Editing an antibody Fv against a YbjQ family protein

The target is a YbjQ family protein from Micrococcales, and the sequence used may be one domain of it. The site covers one face of a helix, the neighbouring strands and loops, and a proline-containing stretch near the N-terminus.

Target sequence: MSDQPAPQRGPDWRTAGWPIPVTTAFDFPDLEVRTTIGAVSGVYATSLGLARGVSASFSALARGEVVDMTALLAEARHHALQRVVGEAQRHGGNALLGVRFDSNEVGQGQIIEIHCYGTAVVVGARRP

Starting Fv: VH: EVQLQESGTELVKPGASVKISCKASGYDLEVHPLHWVKQRPEQGLEWIGYIFPAKDTIKYNEKFKVKATLTADQSSSTAYMQLNSLTSEDSAVYFCKRNETKDGSDRYWGQGTTLTVSS VL: DIELTQSPSSLSASLGGKVTITCKASQDVYDLFGWYQHKPGKGPRLLIHYEGSSGPGIPSRFRGSGSGRDYSFSISNLEGGDIATYYCLQQYYTLTFGGGTKLEIK

Predicted starting complex, target first:
């Protein structure tokens, strides 16, 4: 499978440069966890109803144009992770492990809530 | 207690190079990015770059990419900034700085190194 | 890169008075933001950092607020020792500074 994402109008969390190393794995091949700080999380909520109703492309969404919805969700995941990166740094973390995303619809489907979480750690170089 | 101790005042001639040091104590140098900052009255504070030794990552402000070279020696807990091809525009105070954490230590800046480039 | 627009560039105020300095970031910096005092011959001194928290030994007359892109800093009950240049600073990614505010007290 090609790992190249479709062209995006907003940021994609997979391709964005982060201030600290971020992984969905539970270690880094080239880094050693020196200290585990703890779980960190962030939530980003966006209105599906507002995006559908306010966007000039709401009719396009109703016609099944997946690109706009994909861009919206990619942007939401990016923002949620930005908050988690901020939380990690505020607590002295220099890396994030085990990053996960959950999404929920709330407000009878009017709101998408993206929850991002992971483990903030302090890493150093691996010793031979 | 975090402390950053810089090398002392330098007087150098144009065209020379200088290597400014920043000795870190109270924490492990490699686990936090260490920034370098230039201060002149009319220019304010300018970010030069950072080094994150654990990841072997160096990032420069494009303005300083040719002028400055950042290194670190983990065994002596000392970071270095070399400035090349010195001119009078390089006369400034140079600070090393670590990012704050929630504990809010005011020791996260070095005391500054005054560099004077004179003919 | 993240730009900080600090206003004003200079201020003149009376002892016992109050001043306010603002700083706007070009993007959200997620409150990884601080205010520093700089006097000649000394390293910058942390005044206010995350969530408006004061640095060590900083009097409550120094106050910070804001979030996202918009941050504000004030000094009340101005003293002669407050004559300095004040900088906003973000450390979310890289390190960038506002242009500074020179404070003079009459």

Every structure and binding outcome here is a computer prediction, with nothing measured. HC and LC mark the binder's heavy and light chains, numbered sequentially along each, and residues without a chain label are the target's.

At the start, HC D28 and HC E30 form salt bridges with R34, while HC V31, HC H32 and HC F52 sit around G92, N94 and V122. LC Y30, LC L32, LC Y50 and LC Y92 cover the helix from Q82 to R90. This design begins as the current lead.

The first candidate, HC F52L + LC Y50W, produces looser predicted binding than the current lead. HC F52 normally rests on N94, and LC Y50 on R90. Leucine removes one flat ring while tryptophan enlarges the other, so either could spoil the fit. The variant has no reliable docked position, leaving its new contacts unknown.

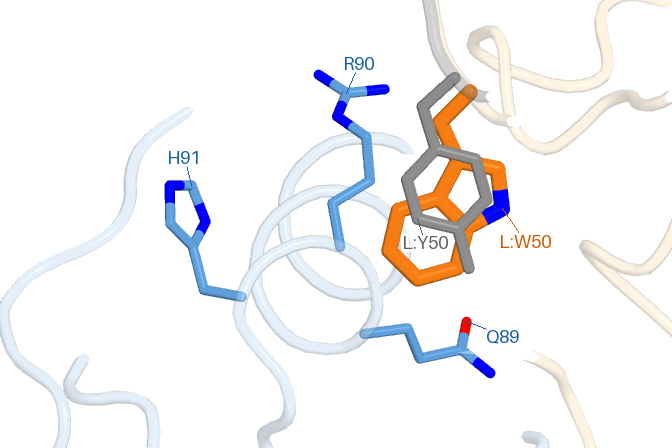
LC Y50W near Q89, R90 and H91, with the old side chain gray, the new one orange and target residues blue. Only one of the repeated predictions is pictured each time, with dashes for its possible hydrogen bonds; a bond that most other predictions lack is treated as absent in the text.

The HC H32Y + LC Y30F variant is predicted to bind less avidly than the current lead. HC H32 lies against G92, and LC Y30 hydrogen bonds to Q82 while leaning on Q82 and R83. The edits enlarge the first ring and strip the hydroxyl from the second, but with no dependable structure, neither can be singled out.

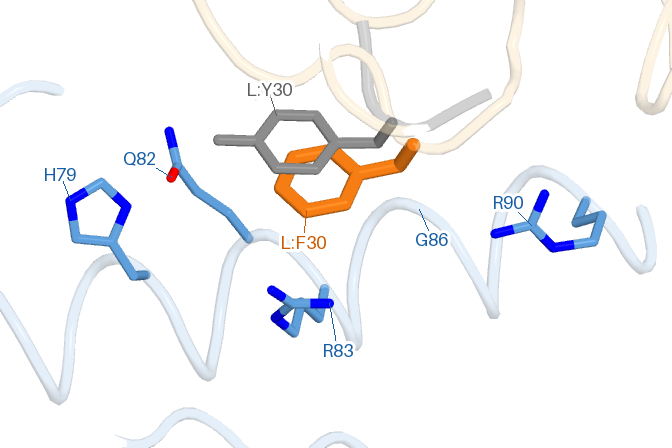
LC Y30F with H79, Q82, R83, G86 and R90.

Consider HC H32S + LC Y92F. Relative to the current lead, predicted affinity is lowered. Serine offers less surface to G92 than histidine, while phenylalanine keeps the ring that covers P19, V85 and G86 but lacks the hydroxyl. Lost packing is plausible, though the model cannot place this variant with any certainty.

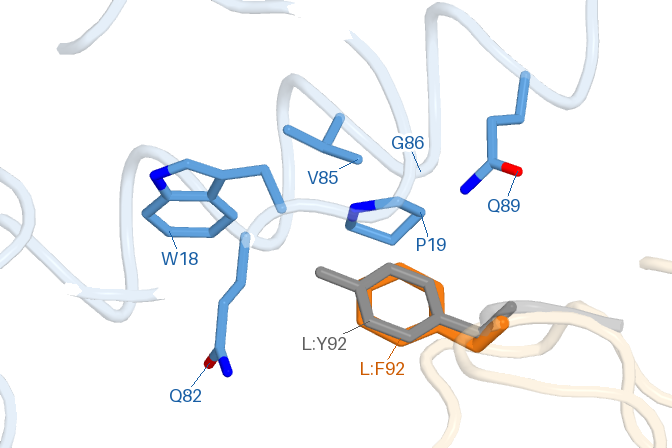
LC Y92F laid onto the earlier design's pose, near P19, V85, G86 and Q89.

HC A54Q + HC N99S gives looser modelled binding than the current lead. HC A54 sits against G124, where a long glutamine may struggle for room. HC N99 has no lasting target contact, but could help shape its loop. No convincing complex emerges to test either idea.

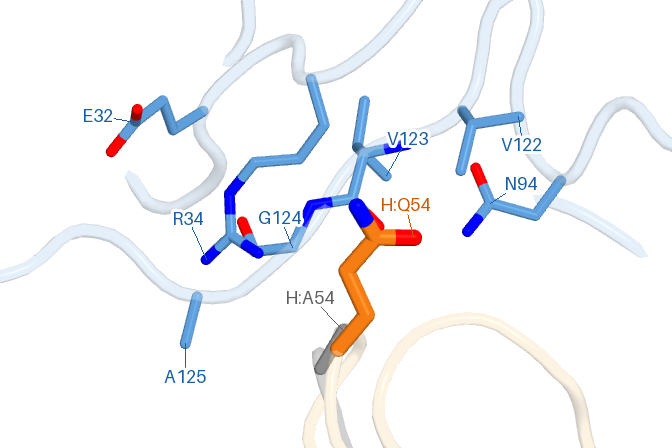
HC A54Q laid onto the earlier design's pose, near V122, V123, G124 and A125.

The HC K102Y + LC Y50D candidate is expected to bind less avidly than the current lead. Both original residues meet R90, HC K102 through a hydrogen bond between backbones and LC Y50 through packing. Aspartate beside arginine looks attractive on paper, but it sacrifices a broad ring. The docking is too uncertain to show whether any salt bridge forms.

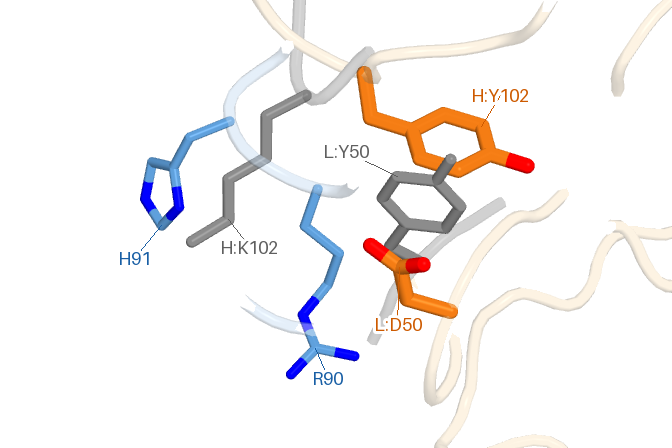
HC K102Y + LC Y50D laid onto the earlier design's pose, beside R90 and H91.

With LC D31F + LC Y93S, computed affinity falls below that of the current lead. LC D31 only grazes R90, while LC Y93 rests on P19. Aromatic rings pair well with proline, so serine may give up useful contact, although no settled binding mode is available to confirm it.

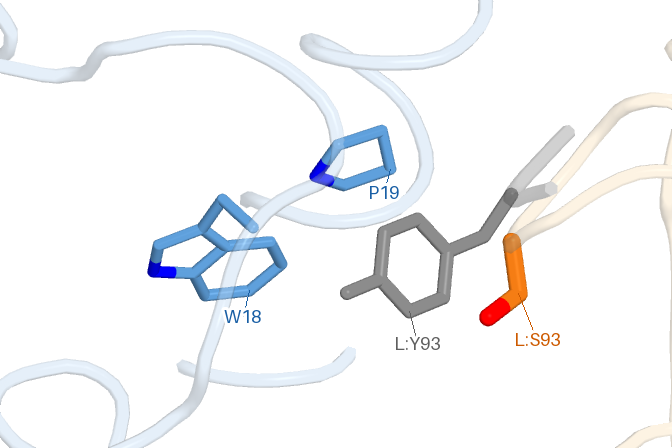
LC Y93S laid onto the earlier design's pose, beside W18 and P19.

LC Y30W + LC D31G produces looser predicted binding than the current lead. Tryptophan replaces the tyrosine at Q82 and R83 with a bulkier ring, and glycine may loosen the loop whose backbone bonds to R90. Both explanations are guesses, since the variant's placement is unreliable.

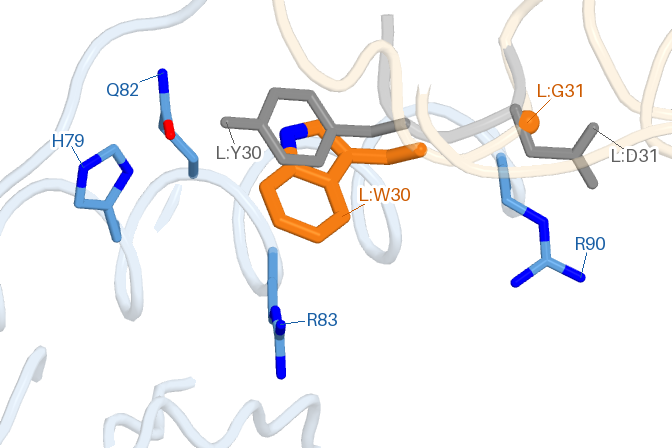
LC Y30W + LC D31G with H79, Q82, R83 and R90.

The HC E30Q + HC V31T variant is predicted to bind less avidly than the current lead. Glutamine cannot keep the salt bridge from HC E30 to R34, and threonine puts a hydroxyl where HC V31 meets the hydrophobic V122. Shape is nearly conserved, which suggests that charge or polarity matters here, but the model offers no trustworthy complex.

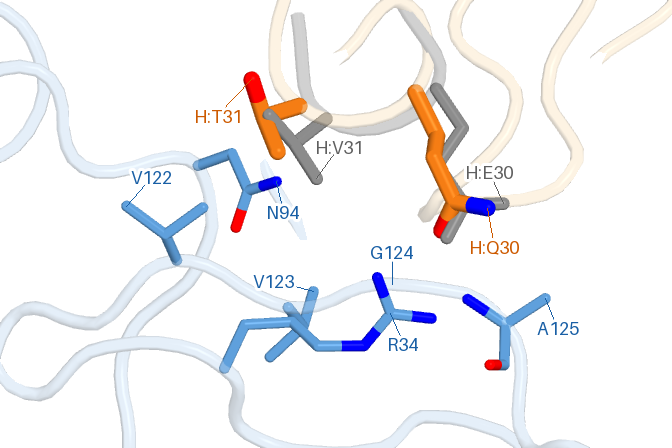
HC E30Q + HC V31T laid onto the earlier design's pose, near R34, V122 and A125.

Consider LC Y30F + LC Y92W. Predicted affinity is raised, and this candidate becomes the current lead. LC F30 gives up the hydrogen bond to Q82, but keeps its packing and its backbone bond to R90, and now reaches H79. LC W92 still covers P19, V85 and G86 and adds Q82, though the backbone bond to Q89 is no longer seen. Nearby, LC E51 gains a salt bridge with R90 while approaching the like-charged E87.

Broader ring coverage of the helix may explain the gain. LC Y30F also appeared in a losing pair, so its value cannot be judged apart from its partner.

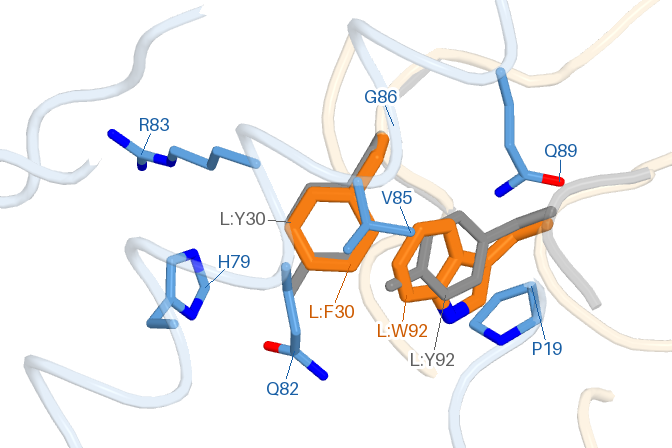
LC Y30F + LC Y92W with P19, H79, Q82, R83, V85, G86 and Q89.

HC E30K + LC Y93H, compared with the current lead, produces much looser predicted binding. Lysine puts a positive charge where glutamate paired with R34, and histidine offers P19 a smaller, more polar ring. Repulsion from R34 is a natural suspect, although the edits come together and yield no credible docking.

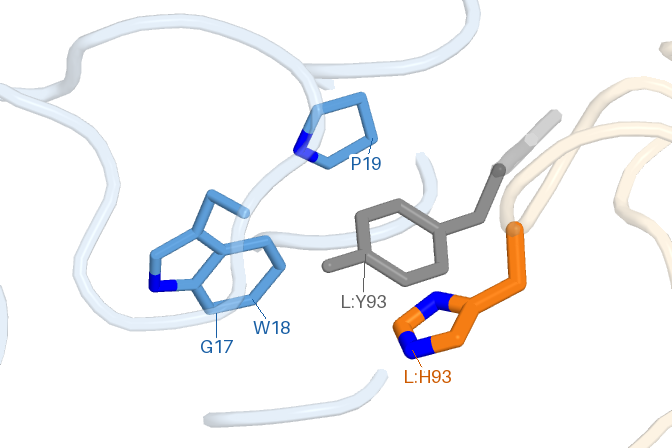
LC Y93H laid onto the earlier design's pose, near G17, W18 and P19.

The HC K55A + HC E100F variant is predicted to bind more avidly than the current lead, and it takes over that role. Alanine touches P21 just as lysine did, so the long charged side chain seems dispensable. Neither residue at HC 100 holds a consistent target contact, and LC E51 moves away from both R90 and E87. These contacts do not explain the gain.

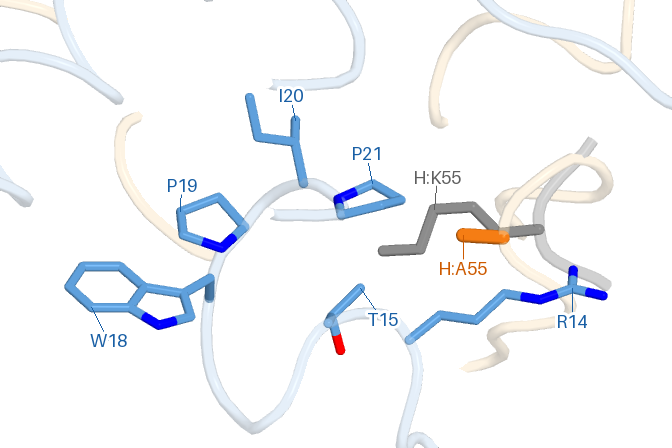
HC K55A with R14, W18, P19, I20 and P21.

Consider HC H32M + HC A54G. Relative to the current lead, modelled affinity is lowered. Methionine still meets G92, but HC T101 loses its contact there. HC A54 only brushes R14, L31, V123 and G124, and glycine retains faint contact with just L31 and V123. Trading a ring and a methyl group for more flexible residues may leave this region less well supported.

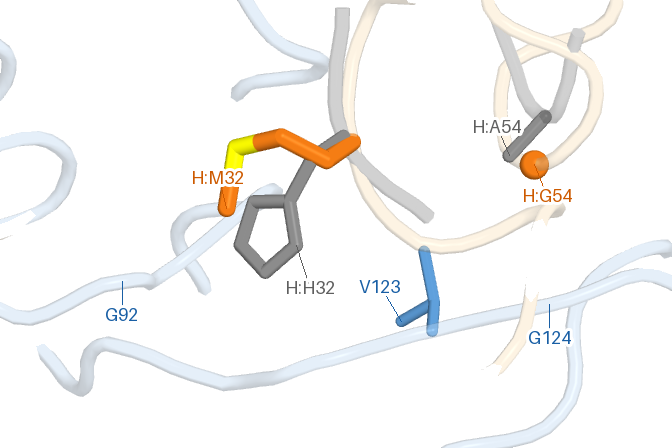
HC H32M + HC A54G with G92, V123 and G124.

HC H32Y + HC F52W produces tighter predicted binding and becomes the current lead. Where histidine simply touched G92, HC Y32 also hydrogen bonds to its backbone and packs against N94. HC W52 keeps the phenylalanine's contacts with I20 and N94 and extends to W13 and P21. Some contacts drop out: HC E30 with G124, HC A55 with P21, and the intermittent backbone bond from LC W92 to Q89.

The larger rings appear to fill available space, and an exposed glycine backbone is a good partner for a tyrosine hydroxyl. HC H32Y lost earlier alongside LC Y30F, yet both are present here, so the surrounding edits seem to matter.

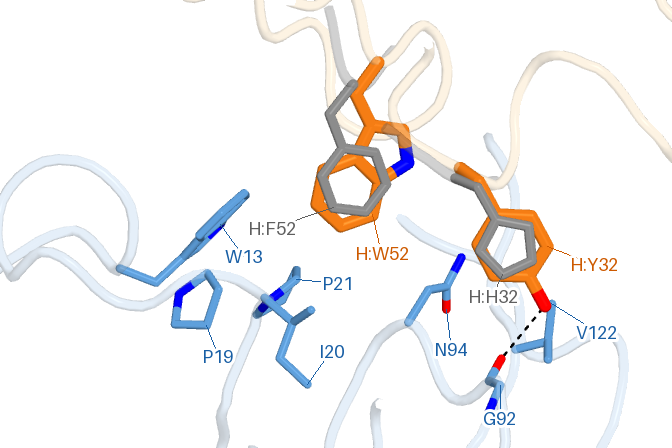
HC H32Y + HC F52W with W13, I20, P21, G92 and N94.

The LC D31I + LC Y50V candidate is expected to bind far less avidly than the current lead. Isoleucine packs against G86, E87 and R90, much more than aspartate did, but valine loses the tyrosine's hold on R90. LC F30 also loses its backbone bond to R90, HC T101 leaves G92, and LC L32 shifts from G86 to Q89. The new packing apparently cannot make up for the disruption around R90.

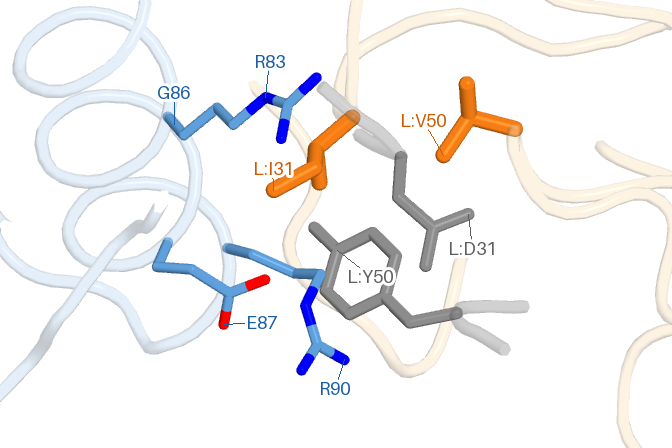
LC D31I + LC Y50V with R83, G86, E87 and R90.

With LC D31Q + LC L32Y, predicted affinity drops sharply from that of the current lead. Glutamine loses even aspartate's faint contact with R90. LC Y32 hydrogen bonds to the G86 backbone and touches Q89, but gives up leucine's packing on R90. HC K102 loses its backbone bond to R90, HC T101 its contact with G92, and LC F30 its reach to H79. The bigger ring may be nudging the helix out of position.

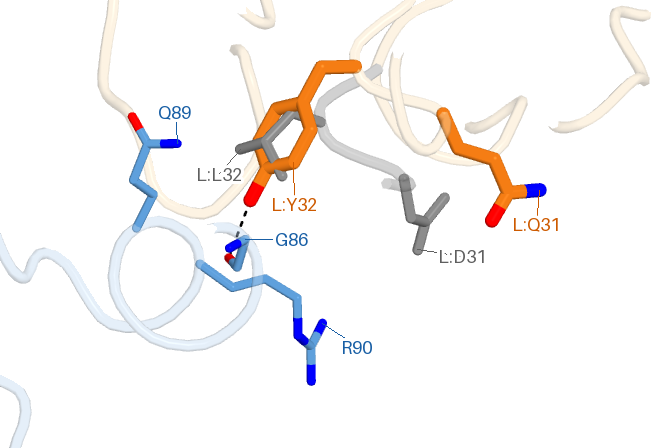
LC D31Q + LC L32Y with G86, Q89 and R90.

HC E30L + HC Y32E produces much looser computed binding than the current lead. Leucine cannot form the salt bridge with R34 or a side-chain hydrogen bond to the A125 backbone. Glutamate removes the ring lying against G92 and N94. Both losses could contribute, but the model finds no well-defined complex.

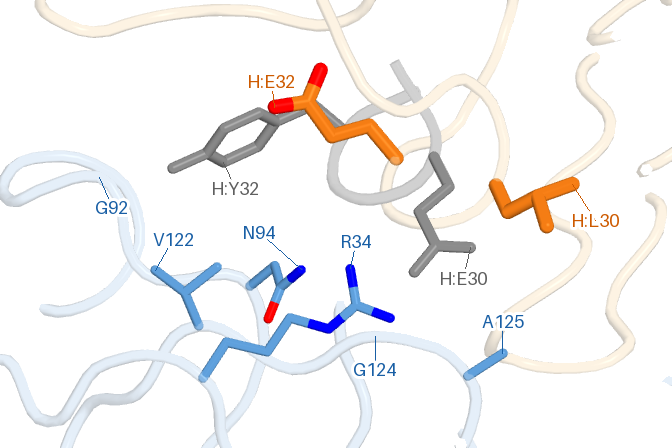
HC E30L + HC Y32E with R34, G92, N94 and A125.

The best design overall carries HC H32Y + HC F52W + HC K55A + HC E100F + LC Y30F + LC Y92W. It is predicted to bind far better than the start, with a confidently modelled interface.

Final Fv: VH: EVQLQESGTELVKPGASVKISCKASGYDLEVYPLHWVKQRPEQGLEWIGYIWPAADTIKYNEKFKVKATLTADQSSSTAYMQLNSLTSEDSAVYFCKRNFTKDGSDRYWGQGTTLTVSS VL: DIELTQSPSSLSASLGGKVTITCKASQDVFDLFGWYQHKPGKGPRLLIHYEGSSGPGIPSRFRGSGSGRDYSFSISNLEGGDIATYYCLQQWYTLTFGGGTKLEIK

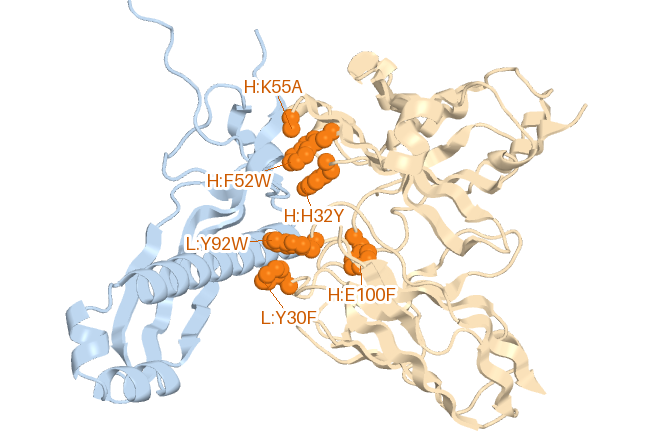
The whole final complex, with the target pale blue, the binder pale orange and side chains that differ from the start as orange spheres.

The predictions favor acidic side chains at HC 28 and HC 30 facing R34, with hydrophobic HC V31 against V122. They favor large aromatics beside G92 and N94: tyrosine at HC 32, and tryptophan at HC 52 reaching W13, I20 and P21. Alanines suit HC 54 and HC 55, where the backbone of HC A55 and nearby HC T57 hydrogen bond to R14. On the helix side, the preferred arrangement has LC F30 over H79, Q82 and R83, LC W92 between P19 and the helix, and LC Y93 on W18 and P19. R90 appears central, held by LC L32, LC Y50 and backbone bonds from LC F30 and HC K102.

Because every edit came in a pair, the warnings are inferences too. The predictions argue against removing or reversing the charge at HC 30, replacing the rings at HC 32, HC 52, LC 50 or LC 93 with smaller or nonaromatic side chains, and reworking LC 31 or LC 32 for new contacts at the expense of the hold on R90.